Target, a Nudix hydrolase domain-containing protein from Reinekea: MSKIHIVTWGNADYQLQWVLPEDIPKDSKITTAHGYCFKGDDLLVVENHRGFELPGGHLDPGEGYEAAFKREVLEEACVHVGSVVLLGYIRVEPMLKIFTSKYPAVSYMAFCSSVVKKEEEYSPVHECVSRKYISPMEIRVVHHHWYDIYEPSLLSAVA

Starting design, an 83-residue minibinder: NSDKKMTEEDVEEEIEKEFKKLVEKGKKNPDDLTDKDLQDVFDKLKEKVEKNVGDPEIIEEYLERIRDRLEEIYEKYIKPEYF

Structure prediction before any mutation:
Amino acid sequence: MSKIHIVTWGNADYQLQWVLPEDIPKDSKITTAHGYCFKGDDLLVVENHRGFELPGGHLDPGEGYEAAFKREVLEEACVHVGSVVLLGYIRVEPMLKIFTSKYPAVSYMAFCSSVVKKEEEYSPVHECVSRKYISPMEIRVVHHHWYDIYEPSLLSAVA
Amino acid sequence: NSDKKMTEEDVEEEIEKEFKKLVEKGKKNPDDLTDKDLQDVFDKLKEKVEKNVGDPEIIEEYLERIRDRLEEIYEKYIKPEYF
């Protein structure tokens, strides 16, 4: 049973929970895709103004999480990846209790893994300034703010 | 004993007054507008609607409208970019 984490993001509080792919309800709102790209045993991270993090971002309209993940990795890290494995989701529920089933408040951040297939010369979108490879467990200290909720995705990615 | 009930026109005015306050706060001091501010307004308006509107179907119509507007304010001023 996945633990519930409460965090403050911006001006609001959220309940976060790691959820396996089979446990997500039908018609769930998937908003972002992120994940773990491996070159051999090494993990890809990207740097922006916040520091280092996993590549990822919002889904475009009509886009699925796999396409979004590949697109974000290419844009932020200038890397092409192979087949995408869905590891699970972070379920995000606002503490604000005004939403109904007509306007569901819960959203899901997809977490993926894949393998680096090809690296382009680094020329990313404006906010990203570098890419590098680290030992996977180093992400706990390299990441600009490693939350405990990220642990299940990391462990799943390296299993 | 018997207190004066708000008319539906009075309820409408109170709803718009509260939304105006929230939007003005979000425009002037976005760092100060929180999810708790929205929850307090919803709770306040829900109570006023339920006390002054007798028809359950009309109550729910008011509440759905209030939620829709608060969601717009939430999306614009409070929701973080990255989810």

The site on the target included a turn around Asn11, a loop running from Leu96 to Tyr103, and a strand surface bearing Trp9, Tyr14, Val92 and Met109. The binder faced it with helices 2 and 3, the loop before helix 2, and its C-terminal tail. All structures and binding outcomes here were computed predictions, with nothing measured at the bench.

## Design 1

The binder's Asp35 went to Glu, Lys79 to Asn and Glu81 to Asp. Asp35, in helix 2, had hydrogen-bonded to the target backbone at Asn11 and Asp13 and touched Ala12 and Leu96. In the tail, Lys79 had sat near the target's like-charged Lys29, and Glu81 had made a backbone hydrogen bond to His58.

Verdict from the prediction: probably a much worse binder. No reliable pose emerged. Even charge-preserving substitutions change reach, which may have mattered at closely fitted position 35.

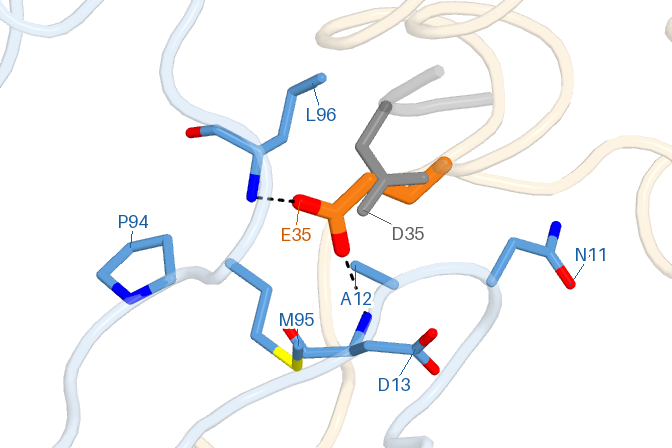
Asp35 to Glu near target Asn11, Asp13 and Leu96, with the old side chain gray, the new one orange and target residues blue. Throughout, dashed lines are the polar contacts of just the one model drawn; the text follows the consensus of the predictions, so the two can differ.

## Design 2

Thr34 went to Ile, Leu38 to Ala and Pro80 to Met. Thr34 had grazed the target's Asn11, Leu38 in helix 2 had rested on Leu96, and Pro80 had lain against Trp9 and Tyr14.

In a word, the predicted result was worse, by a wide margin. The binding mode was uncertain. Alanine may have left Leu96 underpacked, or methionine may have crowded the aromatics.

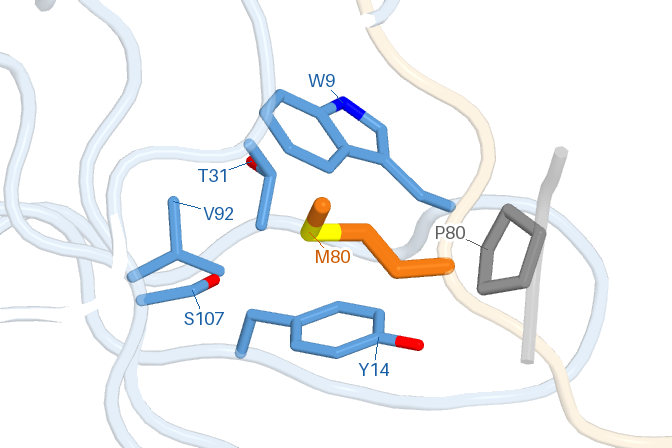
Pro80 to Met beside target Trp9, Tyr14 and Val92.

## Design 3

Leu33 went to Ile and Phe83 to Asp. Loop residue Leu33 had bonded through its backbone to the target's Asn11. The terminal Phe83 had packed against Trp9, Tyr14, Val92 and Met109, with a backbone hydrogen bond to His58.

The pair was likely a setback for predicted binding. Ile33 kept its bond, but Asp83 formed a salt bridge with the target's Arg50 in place of all that packing, and the binder's Pro30 and Glu81 lost their backbone bonds. An ion pair was probably poor compensation for a well-seated ring.

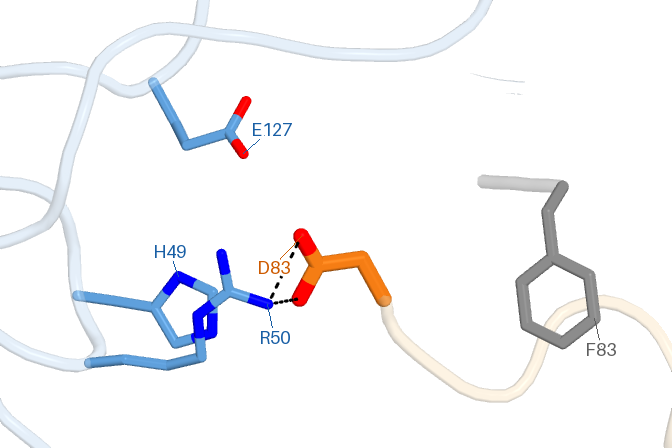
Phe83 to Asp near target His49, Arg50 and Glu127, with the old binder laid onto the new pose.

## Design 4

Pro30 went to Ile, Thr34 to Phe and Asp35 to Glu. All three had met the target's Asn11, Pro30 and Asp35 through backbone hydrogen bonds and Thr34 only lightly.

My note on this one: probably a far weaker binder, as modelled. It had no dependable pose. Glu35 was again a suspect, although removing proline and adding bulk could also have reshaped the loop.

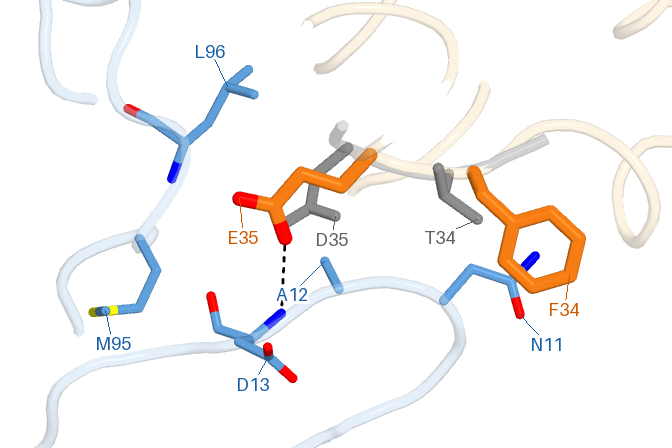
Asp35 to Glu and Thr34 to Phe near target Asn11, Ala12 and Asp13.

## Design 5

Asp35 went to Phe, Leu70 to Tyr and Lys79 to Met. Asp35 and Lys79 had sat near like charges on the target, Asp13 and Lys29, while Leu70 in helix 3 had packed on Ile98.

If I had to sum up the prediction, it would be "much worse". The model could not place the binder with confidence. Any relief from repulsion was perhaps outweighed by forcing rings into spaces suited to smaller residues.

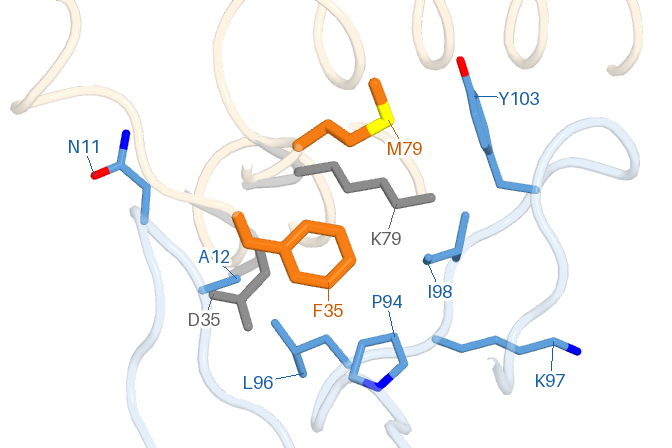
Asp35 to Phe and Lys79 to Met, with target Asn11, Ala12 and Leu96.

## Design 6

Gln39 went to Tyr, Phe42 to His and Glu81 to Pro. In helix 2, Gln39 had touched the target's Leu96 and hydrogen-bonded to the Lys97 backbone, and Phe42 had covered Ile98. Glu81 had bonded to His58.

These substitutions were likely a major setback in predicted affinity. No trustworthy pose resulted. Losing glutamine's amide, putting a polar ring against Ile98 and constraining the tail were all plausible causes.

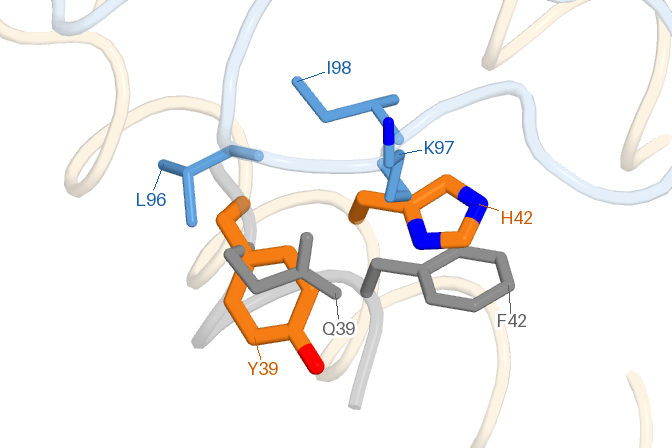
Gln39 to Tyr and Phe42 to His beside target Leu96, Lys97 and Ile98.

## Design 7

Gln39 went to Arg and Asp68 to Met. Gln39 had engaged the target's Leu96 and Lys97, while Asp68 in helix 3 had only brushed Tyr103.

The computed verdict: probably a worse binder. Arg39 lost the hydrogen bond and hardly reached Leu96, and Met68 just skimmed Thr100. The binder's Tyr74 gained contact with the target's Pro94, but that apparently did not make up for glutamine's fit against the loop.

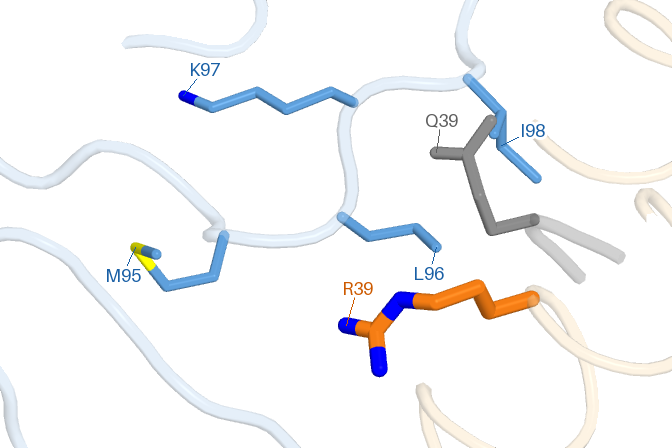
Gln39 to Arg near target Leu96, Lys97 and Ile98.

## Design 8

Tyr74 went to Leu, Ile78 to Tyr and Tyr82 to Gln. Tyr74, in helix 3, had hydrogen-bonded to the target's Tyr14 and packed on Leu96 and Phe99. Ile78 had touched Asn11, and Tyr82 had lain on Trp9.

Summed up, predicted binding was far worse. The pose was unresolved. Two aromatic contacts had been given up and a bulky ring added beside Asn11, and any of these could have hurt.

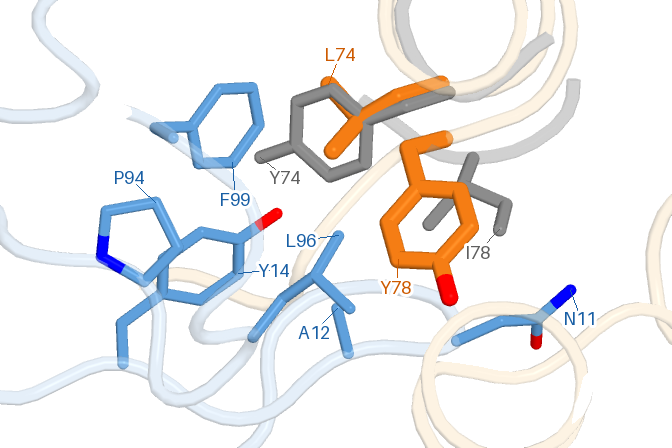
Tyr74 to Leu and Ile78 to Tyr near target Asn11, Tyr14 and Phe99, with the variant laid onto the earlier design's pose.

## Design 9

Asp35 went to Arg and Asp68 to Gly. The first had bonded to the backbone of the target's Asn11 turn, and the second had barely met Tyr103.

This was likely a large step backward in modelled binding, and it left no convincing pose. Arginine might have complemented the target's Asp13, yet every replacement for Asp35 had fared badly, suggesting that fit mattered more than charge. None was tested alone, though, and glycine could have weakened helix 3.

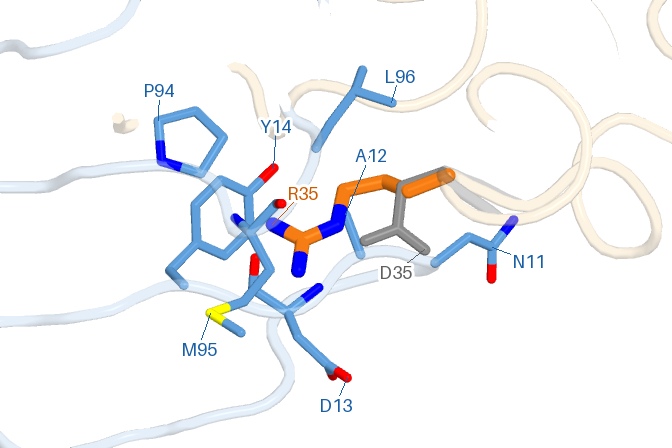
Asp35 to Arg near target Asn11, Asp13 and Leu96, with the variant laid onto the earlier design's pose.

## Design 10

Asp31 went to Thr, Asp32 to Leu and Leu33 to Asn. In this binder loop, Asp31 and Leu33 had made backbone hydrogen bonds to the target's Asn11, which Asp32 only grazed.

My reading of the prediction: probably a worse binder. Its placement was uncertain. Side chains influence loop shape, so the substitutions may have moved those backbone groups. The starting design remained the incumbent.

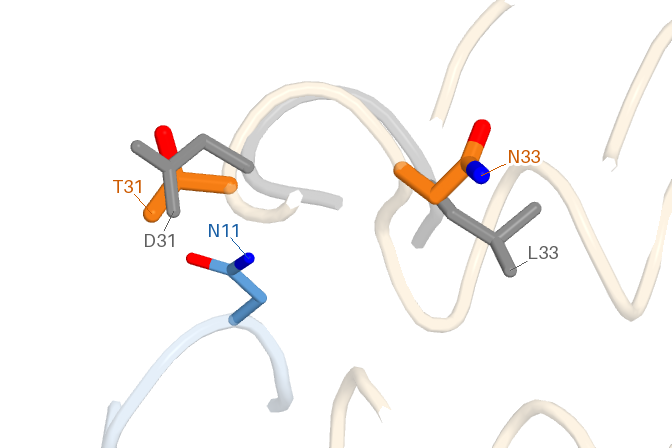
Asp31 to Thr and Leu33 to Asn beside target Asn11.

## Design 11

Ile78 went to Val and Pro80 to Ala. Ile78, at the end of helix 3, had packed on the target's Asn11, and Pro80 on Trp9 and Tyr14.

In a word, the prediction was better, and both substitutions entered the new incumbent. The packing survived and Ala80 added a backbone hydrogen bond to the target's Tyr14, although the binder's Asp31 and Glu81 lost their backbone bonds. Alanine has the backbone NH that proline lacks, without the bulk of the methionine tried earlier. That may explain the gain, but Val78 could have contributed.

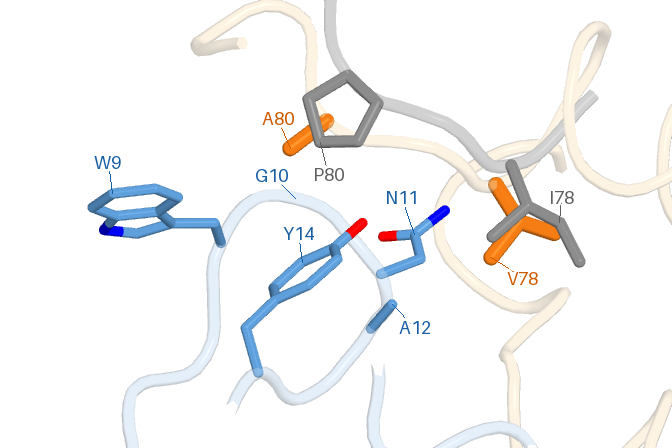
Pro80 to Ala and Ile78 to Val near target Trp9, Asn11 and Tyr14.

## Design 12

Phe42 went to Leu and Tyr82 to Leu. Their rings had rested on the target's Ile98 and Trp9, respectively.

The pair was likely a setback in computed binding relative to the new incumbent. Both leucines kept those partners, Leu82 also reached Met109, and the binder's Tyr74 picked up the target's Pro94. The contacts did not explain the decline, though flat rings may simply have fitted better.

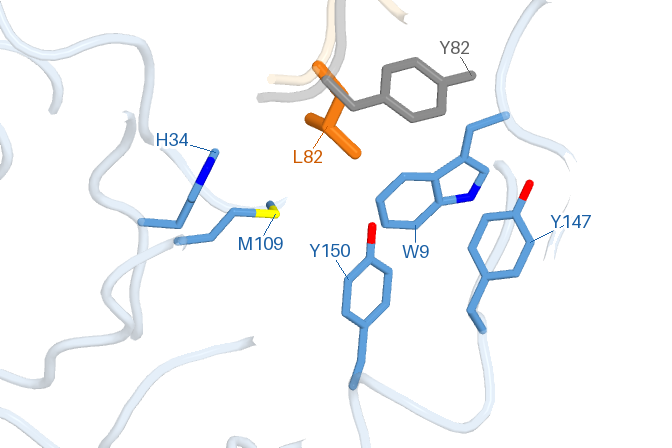
Tyr82 to Leu near target Trp9, His34 and Met109.

## Design 13

Arg67 went to Glu and Leu70 to His. Both helix 3 residues had packed on the target's Ile98, and Arg67 also on Thr100.

Predicted verdict: probably a worse binder. Glu67 traded its packing for a hydrogen bond to the target's Ser101, His70 stayed on Ile98, and the binder's Val78 gained a backbone bond to Asn11. I suspect this partly greasy stretch of loop preferred nonpolar cover.

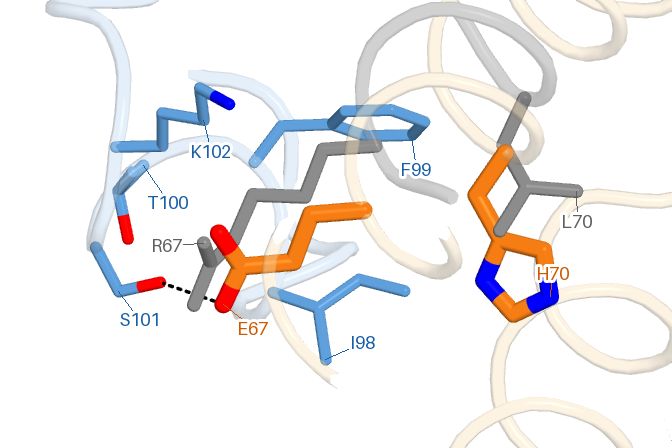
Arg67 to Glu and Leu70 to His near target Ile98, Thr100 and Ser101.

## Design 14

Asp31 went to Glu and Val78 to Thr. In the incumbent, Asp31 had scarcely touched the target's Asn11, while Val78 had packed against it.

My one-word summary of the modelled effect would be "worse". Glu31 made a backbone bond to Asn11, but Thr78 only brushed Ala12 and Tyr14. The binder's Leu70 and Tyr77 gained packing, while Pro30, Asp35 and Gln39 each lost a hydrogen bond. Swapping a methyl for a hydroxyl at 78 may have unsettled the fit around the turn.

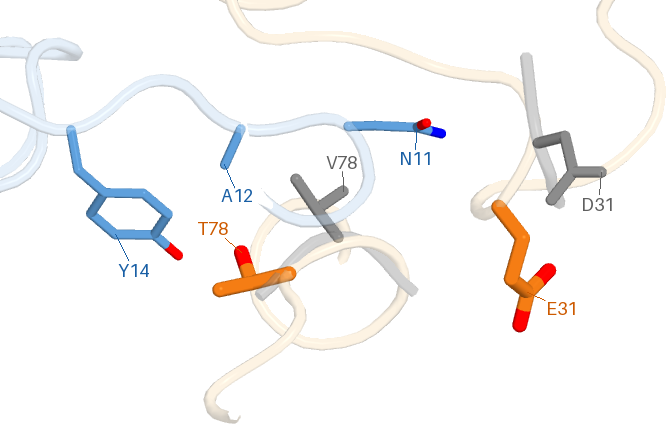
Val78 to Thr and Asp31 to Glu near target Asn11, Ala12 and Tyr14.

## Design 15

Asp40 went to Ala, Arg67 to Ile and Glu71 to Gln. Asp40, in helix 2, had no lasting target contact. Arg67 had touched the target's Ile98 and Thr100, and Glu71 in helix 3 had touched Phe99 and Tyr103.

The trio was likely an improvement in predicted binding, and it became the incumbent. Ala40 stayed clear of the target, and Ile67 packed on Thr100 and Tyr103. Gln71 kept its old partners, added Ile98 and hydrogen-bonded to that residue's backbone. The binder's Tyr77 and Val78 also gained backbone bonds to Asn11. Glutamine can donate to a carbonyl where charged glutamate cannot, a plausible benefit, but no substitution was isolated.

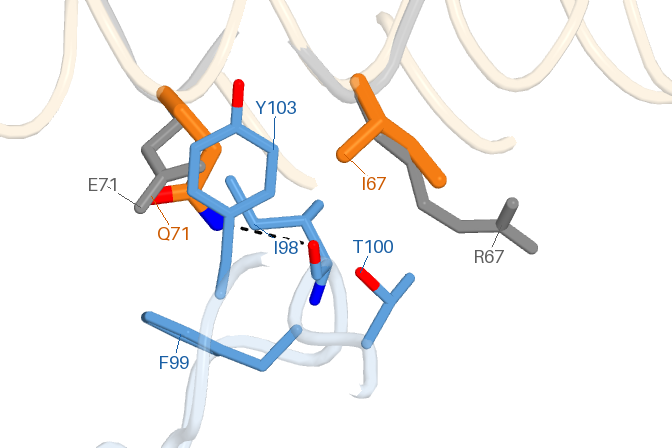
Glu71 to Gln and Arg67 to Ile against target Ile98, Phe99, Thr100 and Tyr103.

## Design 16

Lys36 went to Arg, Phe42 to Leu and Ile67 to Val. Lys36, in helix 2, had formed a salt bridge with the target's Asp13. Phe42 had covered Ile98, and Ile67 had spanned Thr100 and Tyr103.

My note on the prediction: probably a worse binder. The salt bridge and Ile98 contact persisted, and the binder's Tyr74 also reached Ile98, but Val67 lost Thr100. The smaller side chains at 42 and 67 probably covered the loop less well.

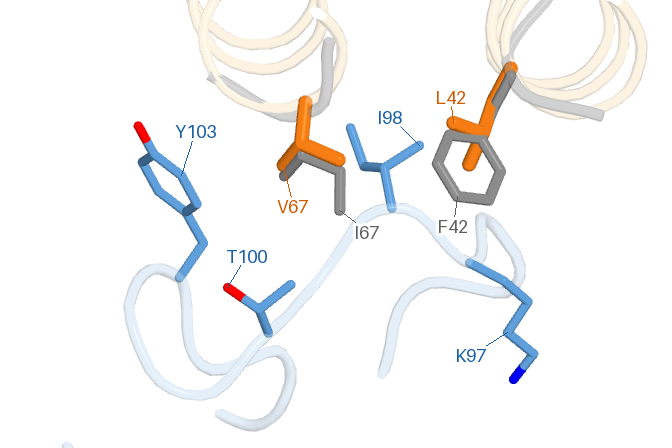
Ile67 to Val and Phe42 to Leu near target Ile98, Thr100 and Tyr103.

## What the target wanted

Design 15 was the best overall, with a confidently modelled interface and far better predicted binding than the start. It carried Asp40 to Ala, Arg67 to Ile, Glu71 to Gln, Ile78 to Val and Pro80 to Ala.

Final sequence: NSDKKMTEEDVEEEIEKEFKKLVEKGKKNPDDLTDKDLQAVFDKLKEKVEKNVGDPEIIEEYLERIIDRLQEIYEKYVKAEYF

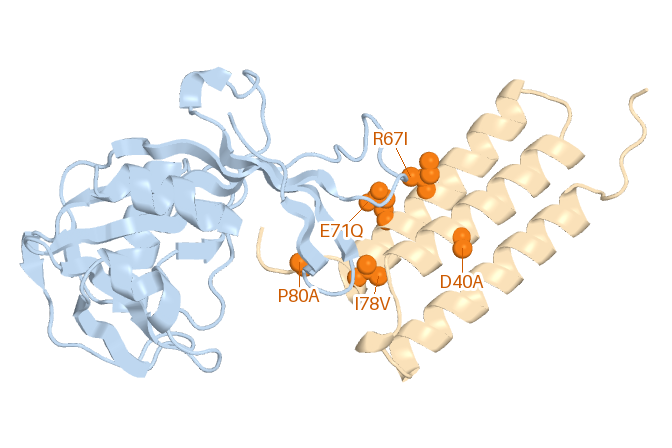
The final complex, with the target pale blue, the binder pale orange and side chains that differ from the start as orange spheres.

Along the target's Leu96 to Tyr103 loop, the predictions favored hydrophobic cover from the binder's Leu38, Phe42, Ile67, Leu70 and Tyr74, with glutamines at 39 and 71 bonding to the loop backbone. The binder's Asp68 paired with the target's Lys102 at the edge.

Around the target's Asn11, they favored backbone hydrogen bonds from binder positions 30, 33, 35, 77 and 78, with a short aspartate at 35, a compact nonpolar residue at 78, and Lys36 facing Asp13. On the target's Trp9 and Tyr14 surface, they favored a small residue with a free backbone NH at 80 and aromatic rings at 82 and 83.

With the caveat that substitutions always came in groups, the predictions argued against enlarging Asp35, replacing Gln39, shrinking the interface aromatics, or trading nonpolar packing for polar contacts.